Interviewer: The target is the CENP-V/GFA domain-containing protein from Euphyllophyta, and the binder is a small designed protein.
Target sequence: MESELVLHNGGCHCKKVRWQVQAPTSVVAWKCNCSNCSMRGTIHFVVPRQRFELLGDSEEFITTYTFGTHTAKHTFCKVCGITYTQRSNPDGIAVTLACLDPGTLSHVEIRNFDGKNWE
Starting binder sequence: QNFNFQFPDDPREYIRLVSRMVHNAPQSVKDSPRMRELIRQKRELRRRGASAAEVERVERQMLEEAAKRDPHVLEMAAFIMMQ

Modelled complex:
Amino acid sequence: MESELVLHNGGCHCKKVRWQVQAPTSVVAWKCNCSNCSMRGTIHFVVPRQRFELLGDSEEFITTYTFGTHTAKHTFCKVCGITYTQRSNPDGIAVTLACLDPGTLSHVEIRNFDGKNWE
Amino acid sequence: QNFNFQFPDDPREYIRLVSRMVHNAPQSVKDSPRMRELIRQKRELRRRGASAAEVERVERQMLEEAAKRDPHVLEMAAFIMMQ
């Protein structure tokens, strides 16, 4: 059964970064065990890039962290430090679950993801 | 979901991506009779030193089985490619 998309609002704690994302009201979110994700405490759900939009002047408050192969781009607010997305090339946005405004999400299935040590 | 990415053309990269997807799939996907048979076939190919192209053909079937059983397969692929 196809899930209908709704508009979710969200952003960082100080609200200098605000965004909208189109996603179902029921999502699967990924809890990666790699050191970066564990230290940040982030749990993400993934949407196509075209379903995510930064609002207003948000871009001027974004800073980006990369490491290792520098392919994953971890964005956070330079004022309050809150990591709100993970961006990469090519075509996806990992949205930080905790940064959604309450009221539009009805269910989350959290799945563990082995990013540290798989084979 | 409407992700606009292509799976890798290179057999070794394809195998790496799909193996990560299967590794992280729900246990119900891994326990399916079809998936267990495909995992067995892959082990046999690797034991014989089969080419990446031969292993890739089995990996394509593993992806098909995972996608049938788990509607979130493309989300997982996108998440892996962001790492």
All the structures and binding outcomes discussed here are computed, and none has been measured in a laboratory. Take the first mutant, with the binder's valine 55 to isoleucine. How does it fare?

Designer: Computed binding stays about level, so the working design remains the starting one. Val55 is in helix 4 and has no steady contact with the target, and neither does Ile55. The binder's Met82 picks up the target's Val46, but that brings no predicted gain.

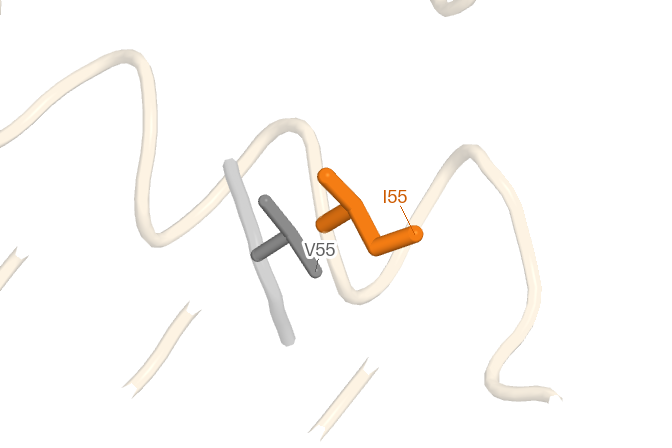
Valine 55 to isoleucine, with the old side chain in gray, the new one in orange and no target residue close enough to draw in blue. Throughout, dashed lines are the polar contacts of just the one model drawn; some don't hold up in repeat predictions, and the text doesn't count them.

Interviewer: Next, asparagine 24 to serine, in the binder's helix 1. What happens?

Designer: This mutant comes out behind in the prediction, and Asn24 stays. Asn24 lies against the target's Phe113, and its side chain hydrogen-bonds to the backbone of Asp114. Ser24 is modelled with both of those contacts, so the contacts don't explain the loss.

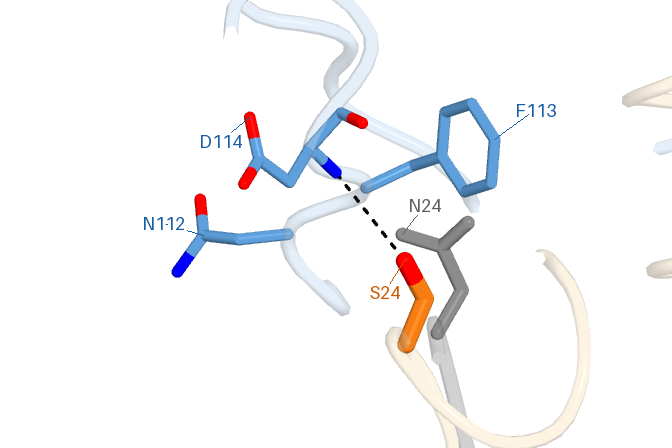
Asparagine 24 to serine, beside the target's Asn112, Phe113 and Asp114.

Interviewer: What about glutamine 83 to isoleucine, in the loop at the binder's C-terminal end?

Designer: No real difference is predicted, and the change isn't carried forward. Gln83 makes a backbone hydrogen bond to the target's Thr71; Ile83 gives that up and rests on Phe113. Elsewhere, the binder's Gln1 gains contact with Arg51, while Asn2 loses its backbone hydrogen bond to Gln50. The greasy contact may roughly offset the lost hydrogen bonds.

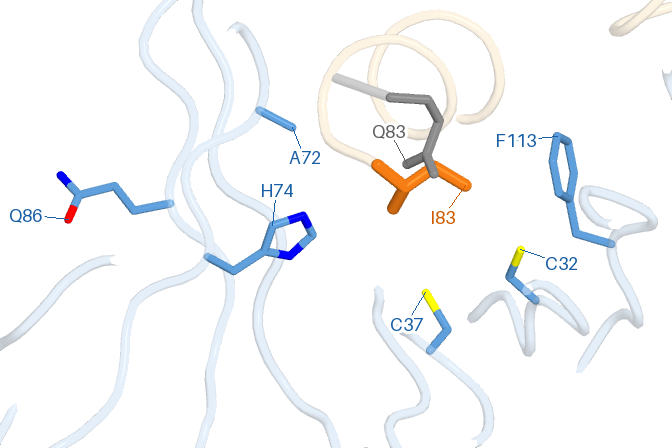
Glutamine 83 to isoleucine, with the target's Cys32, Cys37, Ala72, His74, Gln86 and Phe113.

Interviewer: Now a double mutant: histidine 23 to valine in helix 1, and methionine 76 to phenylalanine in helix 5. Does it help?

Designer: It is predicted to destabilize the complex, so neither change is kept. His23 hydrogen-bonds to the target's Asp114 and leans on Trp118; Val23 has no steady contact. Phe76 keeps Met76's contact with Trp30 and adds Phe113. The neighboring Asn24 also loses its hold on Phe113 and Asp114. One likely factor is that valine can't replace histidine's hydrogen bond, but the pair was tried together, so the blame can't be assigned.

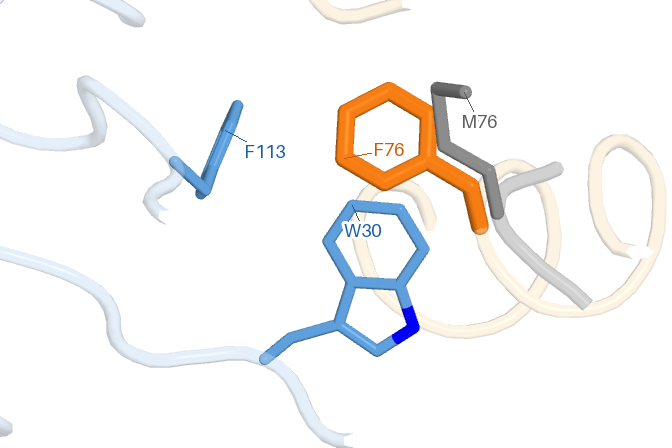
Methionine 76 to phenylalanine, near the target's Trp30 and Phe113.

Interviewer: Another pair: proline 26 to glutamine, in a loop, with methionine 76 to valine. How does the model see it?

Designer: Computed binding goes down sharply, and the working design is unchanged. Pro26 only grazes the target's Arg111, whereas Met76 sits on Trp30. With both replaced, the model no longer settles on a reliable placement, so there are no new contacts to interpret. Valine's shorter side chain may reach Trp30 less well, though nothing here separates the two changes.

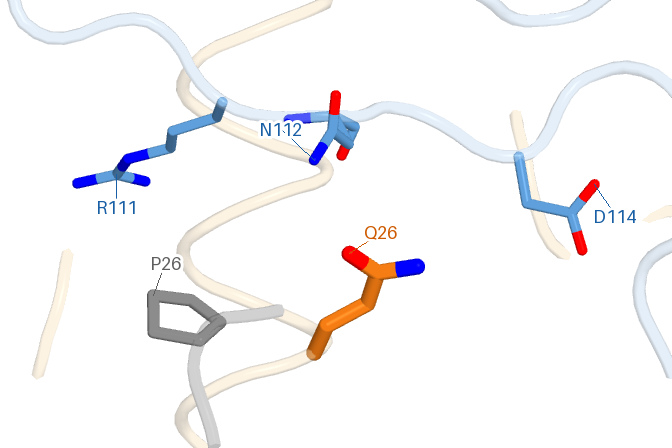
Proline 26 to glutamine, laid onto the earlier design's pose near the target's Arg111, Asn112 and Asp114.

Interviewer: Back to position 24, this time asparagine 24 to proline. What does the prediction say?

Designer: This one is expected to hurt badly, and Asn24 stays again. Asn24 touches Phe113 and hydrogen-bonds to the backbone of Asp114 on the target. For the proline mutant, the model finds no dependable way to dock the binder. Proline's side chain cannot form that hydrogen bond, and proline often disrupts helices, so both may contribute.

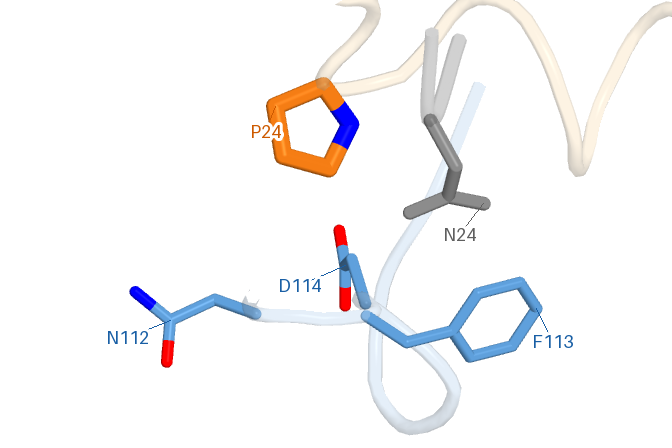
Asparagine 24 to proline, laid onto the earlier design's pose beside the target's Asn112, Phe113 and Asp114.

Interviewer: Consider methionine 82 to glutamine, at the end of helix 5.

Designer: The two are ranked about equal, and Met82 remains in the working design. Met82 spreads over the target's Ser88, Gly92, Ile93 and Ala94, with a backbone hydrogen bond to Gln86. Gln82 moves to Thr71, which it touches and hydrogen-bonds through its backbone. Around it, Phe5 gains Asp91, and Glu75 gains Trp30 and Val46; Asn2 loses Gln50, and Phe79 loses Cys32. The model appears to compensate by rearranging.

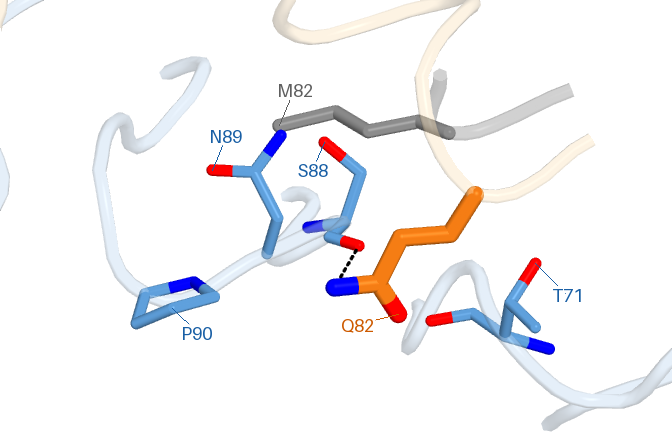
Methionine 82 to glutamine, with the old binder laid onto the new pose near the target's Thr71, Ser88, Asn89 and Pro90.

Interviewer: And aspartate 70 to proline, in the loop before helix 5?

Designer: Computed binding drops steeply, and the change is not adopted. Asp70 forms a salt bridge with the target's Arg111. With Pro70, the model has no trustworthy pose to offer. Proline carries no charge to pair with the arginine, which plausibly accounts for at least part of the fall.

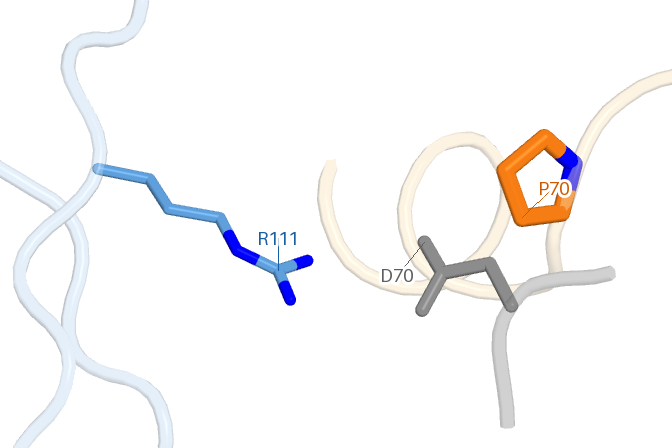
Aspartate 70 to proline, facing the target's Arg111.

Interviewer: Then two changes to isoleucine: glutamine 1, in the first loop, and glutamate 75, in helix 5.

Designer: The pair comes out behind in the prediction, and both original residues stay. Gln1 hydrogen-bonds to the target's Arg51; Ile1 rests on Pro48 instead. Glu75 only brushes Val28 and Val46, and Ile75 makes firmer contact with Val46. Asn2 also loses its backbone hydrogen bond to Gln50. The added greasy contacts may not repay the lost polar ones, but the two changes can't be told apart.

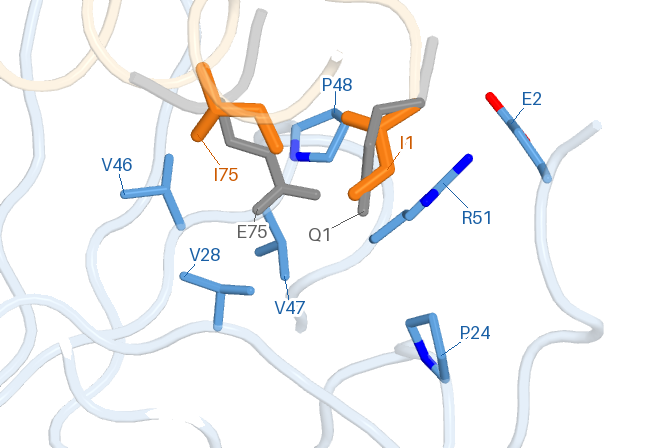
Glutamine 1 and glutamate 75 to isoleucine, near the target's Glu2, Pro24, Val28, Val46, Val47, Pro48 and Arg51.

Interviewer: How about asparagine 4 to glutamine, in the first loop, together with phenylalanine 79 to arginine, in helix 5?

Designer: This double mutant is expected to hurt, so the working design still stands as it started. Gln4 keeps Asn4's backbone hydrogen bond to the target's Asp91. Phe79 sits among Trp30, Cys32, Val46 and Phe113, and Arg79 loses Val46. A charged side chain probably suits that largely greasy patch less well, though the pairing leaves some doubt.

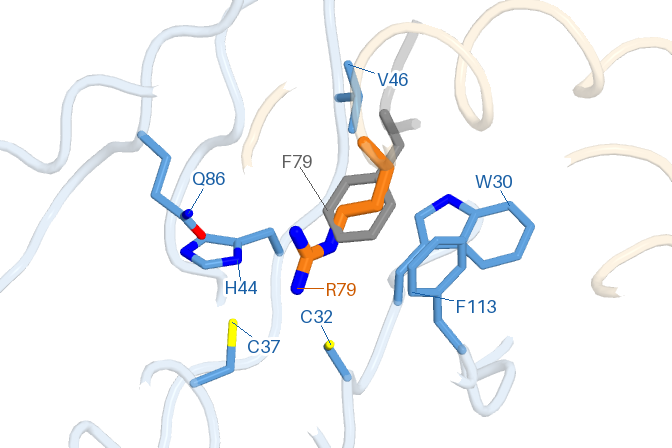
Phenylalanine 79 to arginine, among the target's Trp30, Cys32, Cys37, His44, Val46, Gln86 and Phe113.

Interviewer: Next comes arginine 20 to lysine, in helix 1, with leucine 74 to histidine, in helix 5.

Designer: Computed binding goes up, and both changes enter the working design. Arg20 lies on the target's Trp118; Lys20 keeps that contact and adds Phe113. Position 74 has no steady target contact before or after. Met82 also gains Arg87. Lysine preserves the positive charge, and its extra contact may help, but the benefit can't be credited to either change alone.

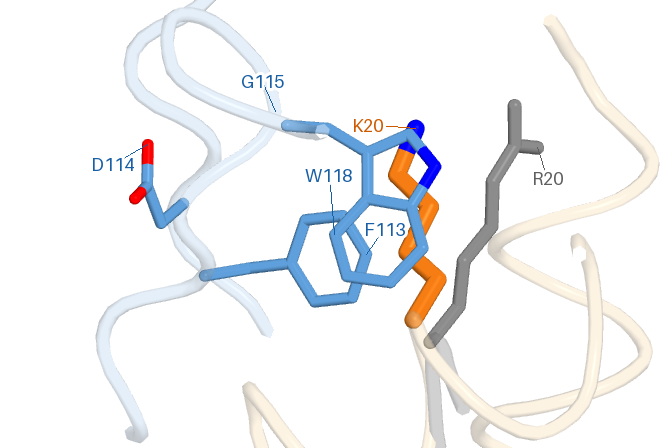
Arginine 20 to lysine, near the target's Phe113, Asp114, Gly115 and Trp118.

Interviewer: With those two in place, what do phenylalanine 3 to histidine and methionine 82 to tyrosine do?

Designer: Together they are predicted to destabilize the complex, and neither is kept. Phe3, in the first loop, covers the target's Val46, Val47, Pro48 and Gly92; His3 holds only Pro48. Met82 covers Gln86, Arg87, Gly92, Ile93 and Ala94, while Tyr82 touches just Ser88. Asn2 loses Gln50 as well. The loss of greasy contact at both positions probably matters, in unknown proportion.

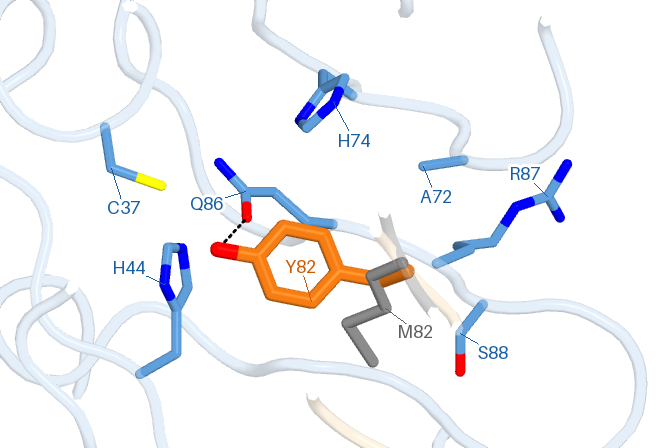
Methionine 82 to tyrosine, near the target's Cys37, His44, Ala72, His74, Gln86, Arg87 and Ser88.

Interviewer: Now isoleucine 80 to threonine, in helix 5.

Designer: The mutant comes out ahead in the prediction, and Thr80 joins Lys20 and His74 in the working design. Both Ile80 and Thr80 rest on the target's Phe113. Nearby, Phe3 and Phe5 gain Asp91, and Met81 gains a backbone hydrogen bond to Ser88. Against that, Asn2 loses Gln50, Phe5 loses Pro90 and Met76 loses Phe113. With contacts moving both ways, the reason for the gain stays unclear.

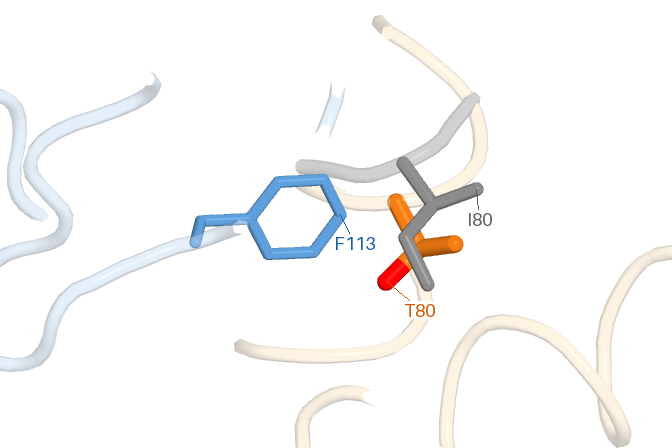
Isoleucine 80 to threonine, against the target's Phe113.

Interviewer: What if lysine 20 goes back to arginine, alongside methionine 82 to phenylalanine?

Designer: That pair is expected to hurt, so Lys20 and Met82 stay. Arg20 keeps the target's Trp118 but loses Phe113. Phe82 still covers the strip from Gln86 to Ala94 and adds Val46, yet the backbone hydrogen bonds to Gln86 and Ser88 disappear, as does Met81's to Ser88. Those losses may outweigh the extra greasy contact, but the two changes aren't separated.

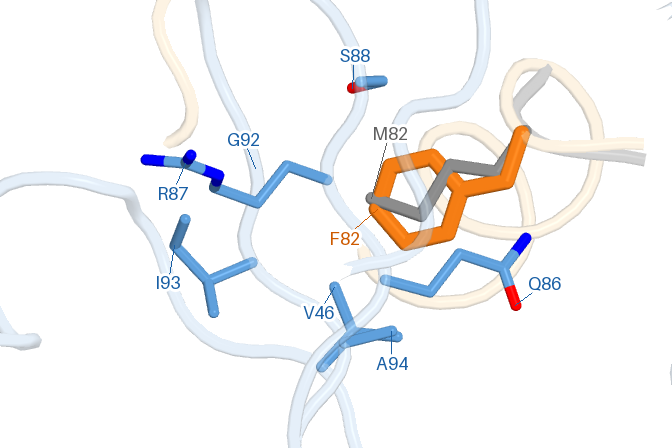
Methionine 82 to phenylalanine, along the target's Val46, Gln86, Arg87, Ser88, Gly92, Ile93 and Ala94.

Interviewer: And phenylalanine 79 to methionine with methionine 82 to glutamine?

Designer: Computed binding falls heavily, and the working design is unchanged. Met79 keeps the target's Trp30, Val46 and Phe113 but loses Cys32 and His44. Gln82 gives up Met82's whole set of contacts for Ala72. Phe3, Thr80 and Met81 each lose a contact too. Losing an aromatic ring and a greasy side chain together is a plausible cause; glutamine 82 alone, in the earlier background, was about neutral.

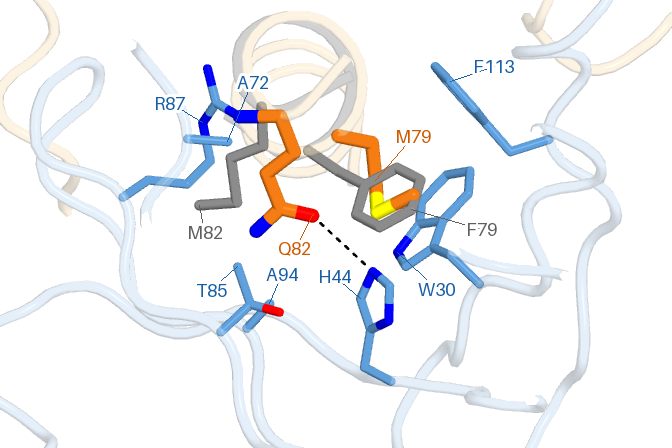
Phenylalanine 79 to methionine and methionine 82 to glutamine, near the target's Trp30, His44, Ala72, Thr85, Arg87, Ala94 and Phe113.

Interviewer: Consider phenylalanine 5 to tyrosine, in the first loop.

Designer: It makes no clear difference in the prediction, and Phe5 is retained. Phe5 touches the target's Asp91; Tyr5 has no steady contact. Asn2 regains its backbone hydrogen bond to Gln50, while Phe3 loses Asp91 and Gly92, and Met81 loses Ser88. This edge of the interface seems able to absorb such shifts.

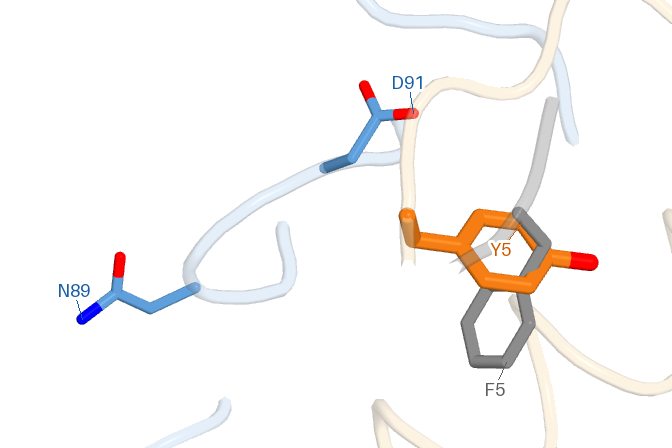
Phenylalanine 5 to tyrosine, near the target's Asn89 and Asp91.

Interviewer: So which design ends up best?

Designer: The one carrying arginine 20 to lysine, leucine 74 to histidine and isoleucine 80 to threonine. It is ranked far better than the starting design, and its modelled interface is a confident one.
Final binder sequence: QNFNFQFPDDPREYIRLVSKMVHNAPQSVKDSPRMRELIRQKRELRRRGASAAEVERVERQMLEEAAKRDPHVHEMAAFTMMQ

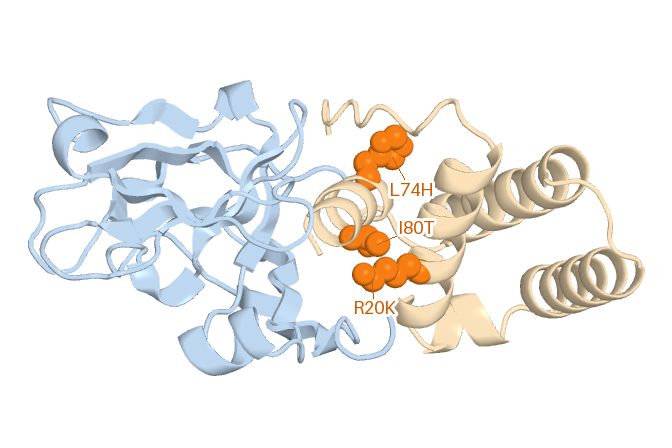
The whole final complex, with the target in pale blue, the binder in pale orange and the side chains that differ from the start as orange spheres.

Interviewer: What does this target want from a binder?

Designer: The predictions favor a broad aromatic side chain at position 79, set among the target's Trp30, Cys32, His44, Val46 and Phe113. Arginine and methionine there both fall behind, though each came with a second change. Position 82 seems to suit methionine, lying along Gln86 to Ala94: tyrosine and phenylalanine lose out in pairs, while glutamine alone is neutral.

At position 70, a negative charge facing Arg111 looks important, and proline is one to avoid. Position 24 favors asparagine beside Phe113 and Asp114; serine is worse and proline far worse. Histidine 23, phenylalanine 3 and methionine 76 also look worth keeping, but only paired changes tested them.

Lysine at 20, near Phe113 and Trp118, and threonine at 80, on Phe113, belong to the best design. Lysine's share is uncertain because it arrived with histidine 74. Positions 5, 55 and 83 tolerate the single changes tried, so they look like freer places to vary.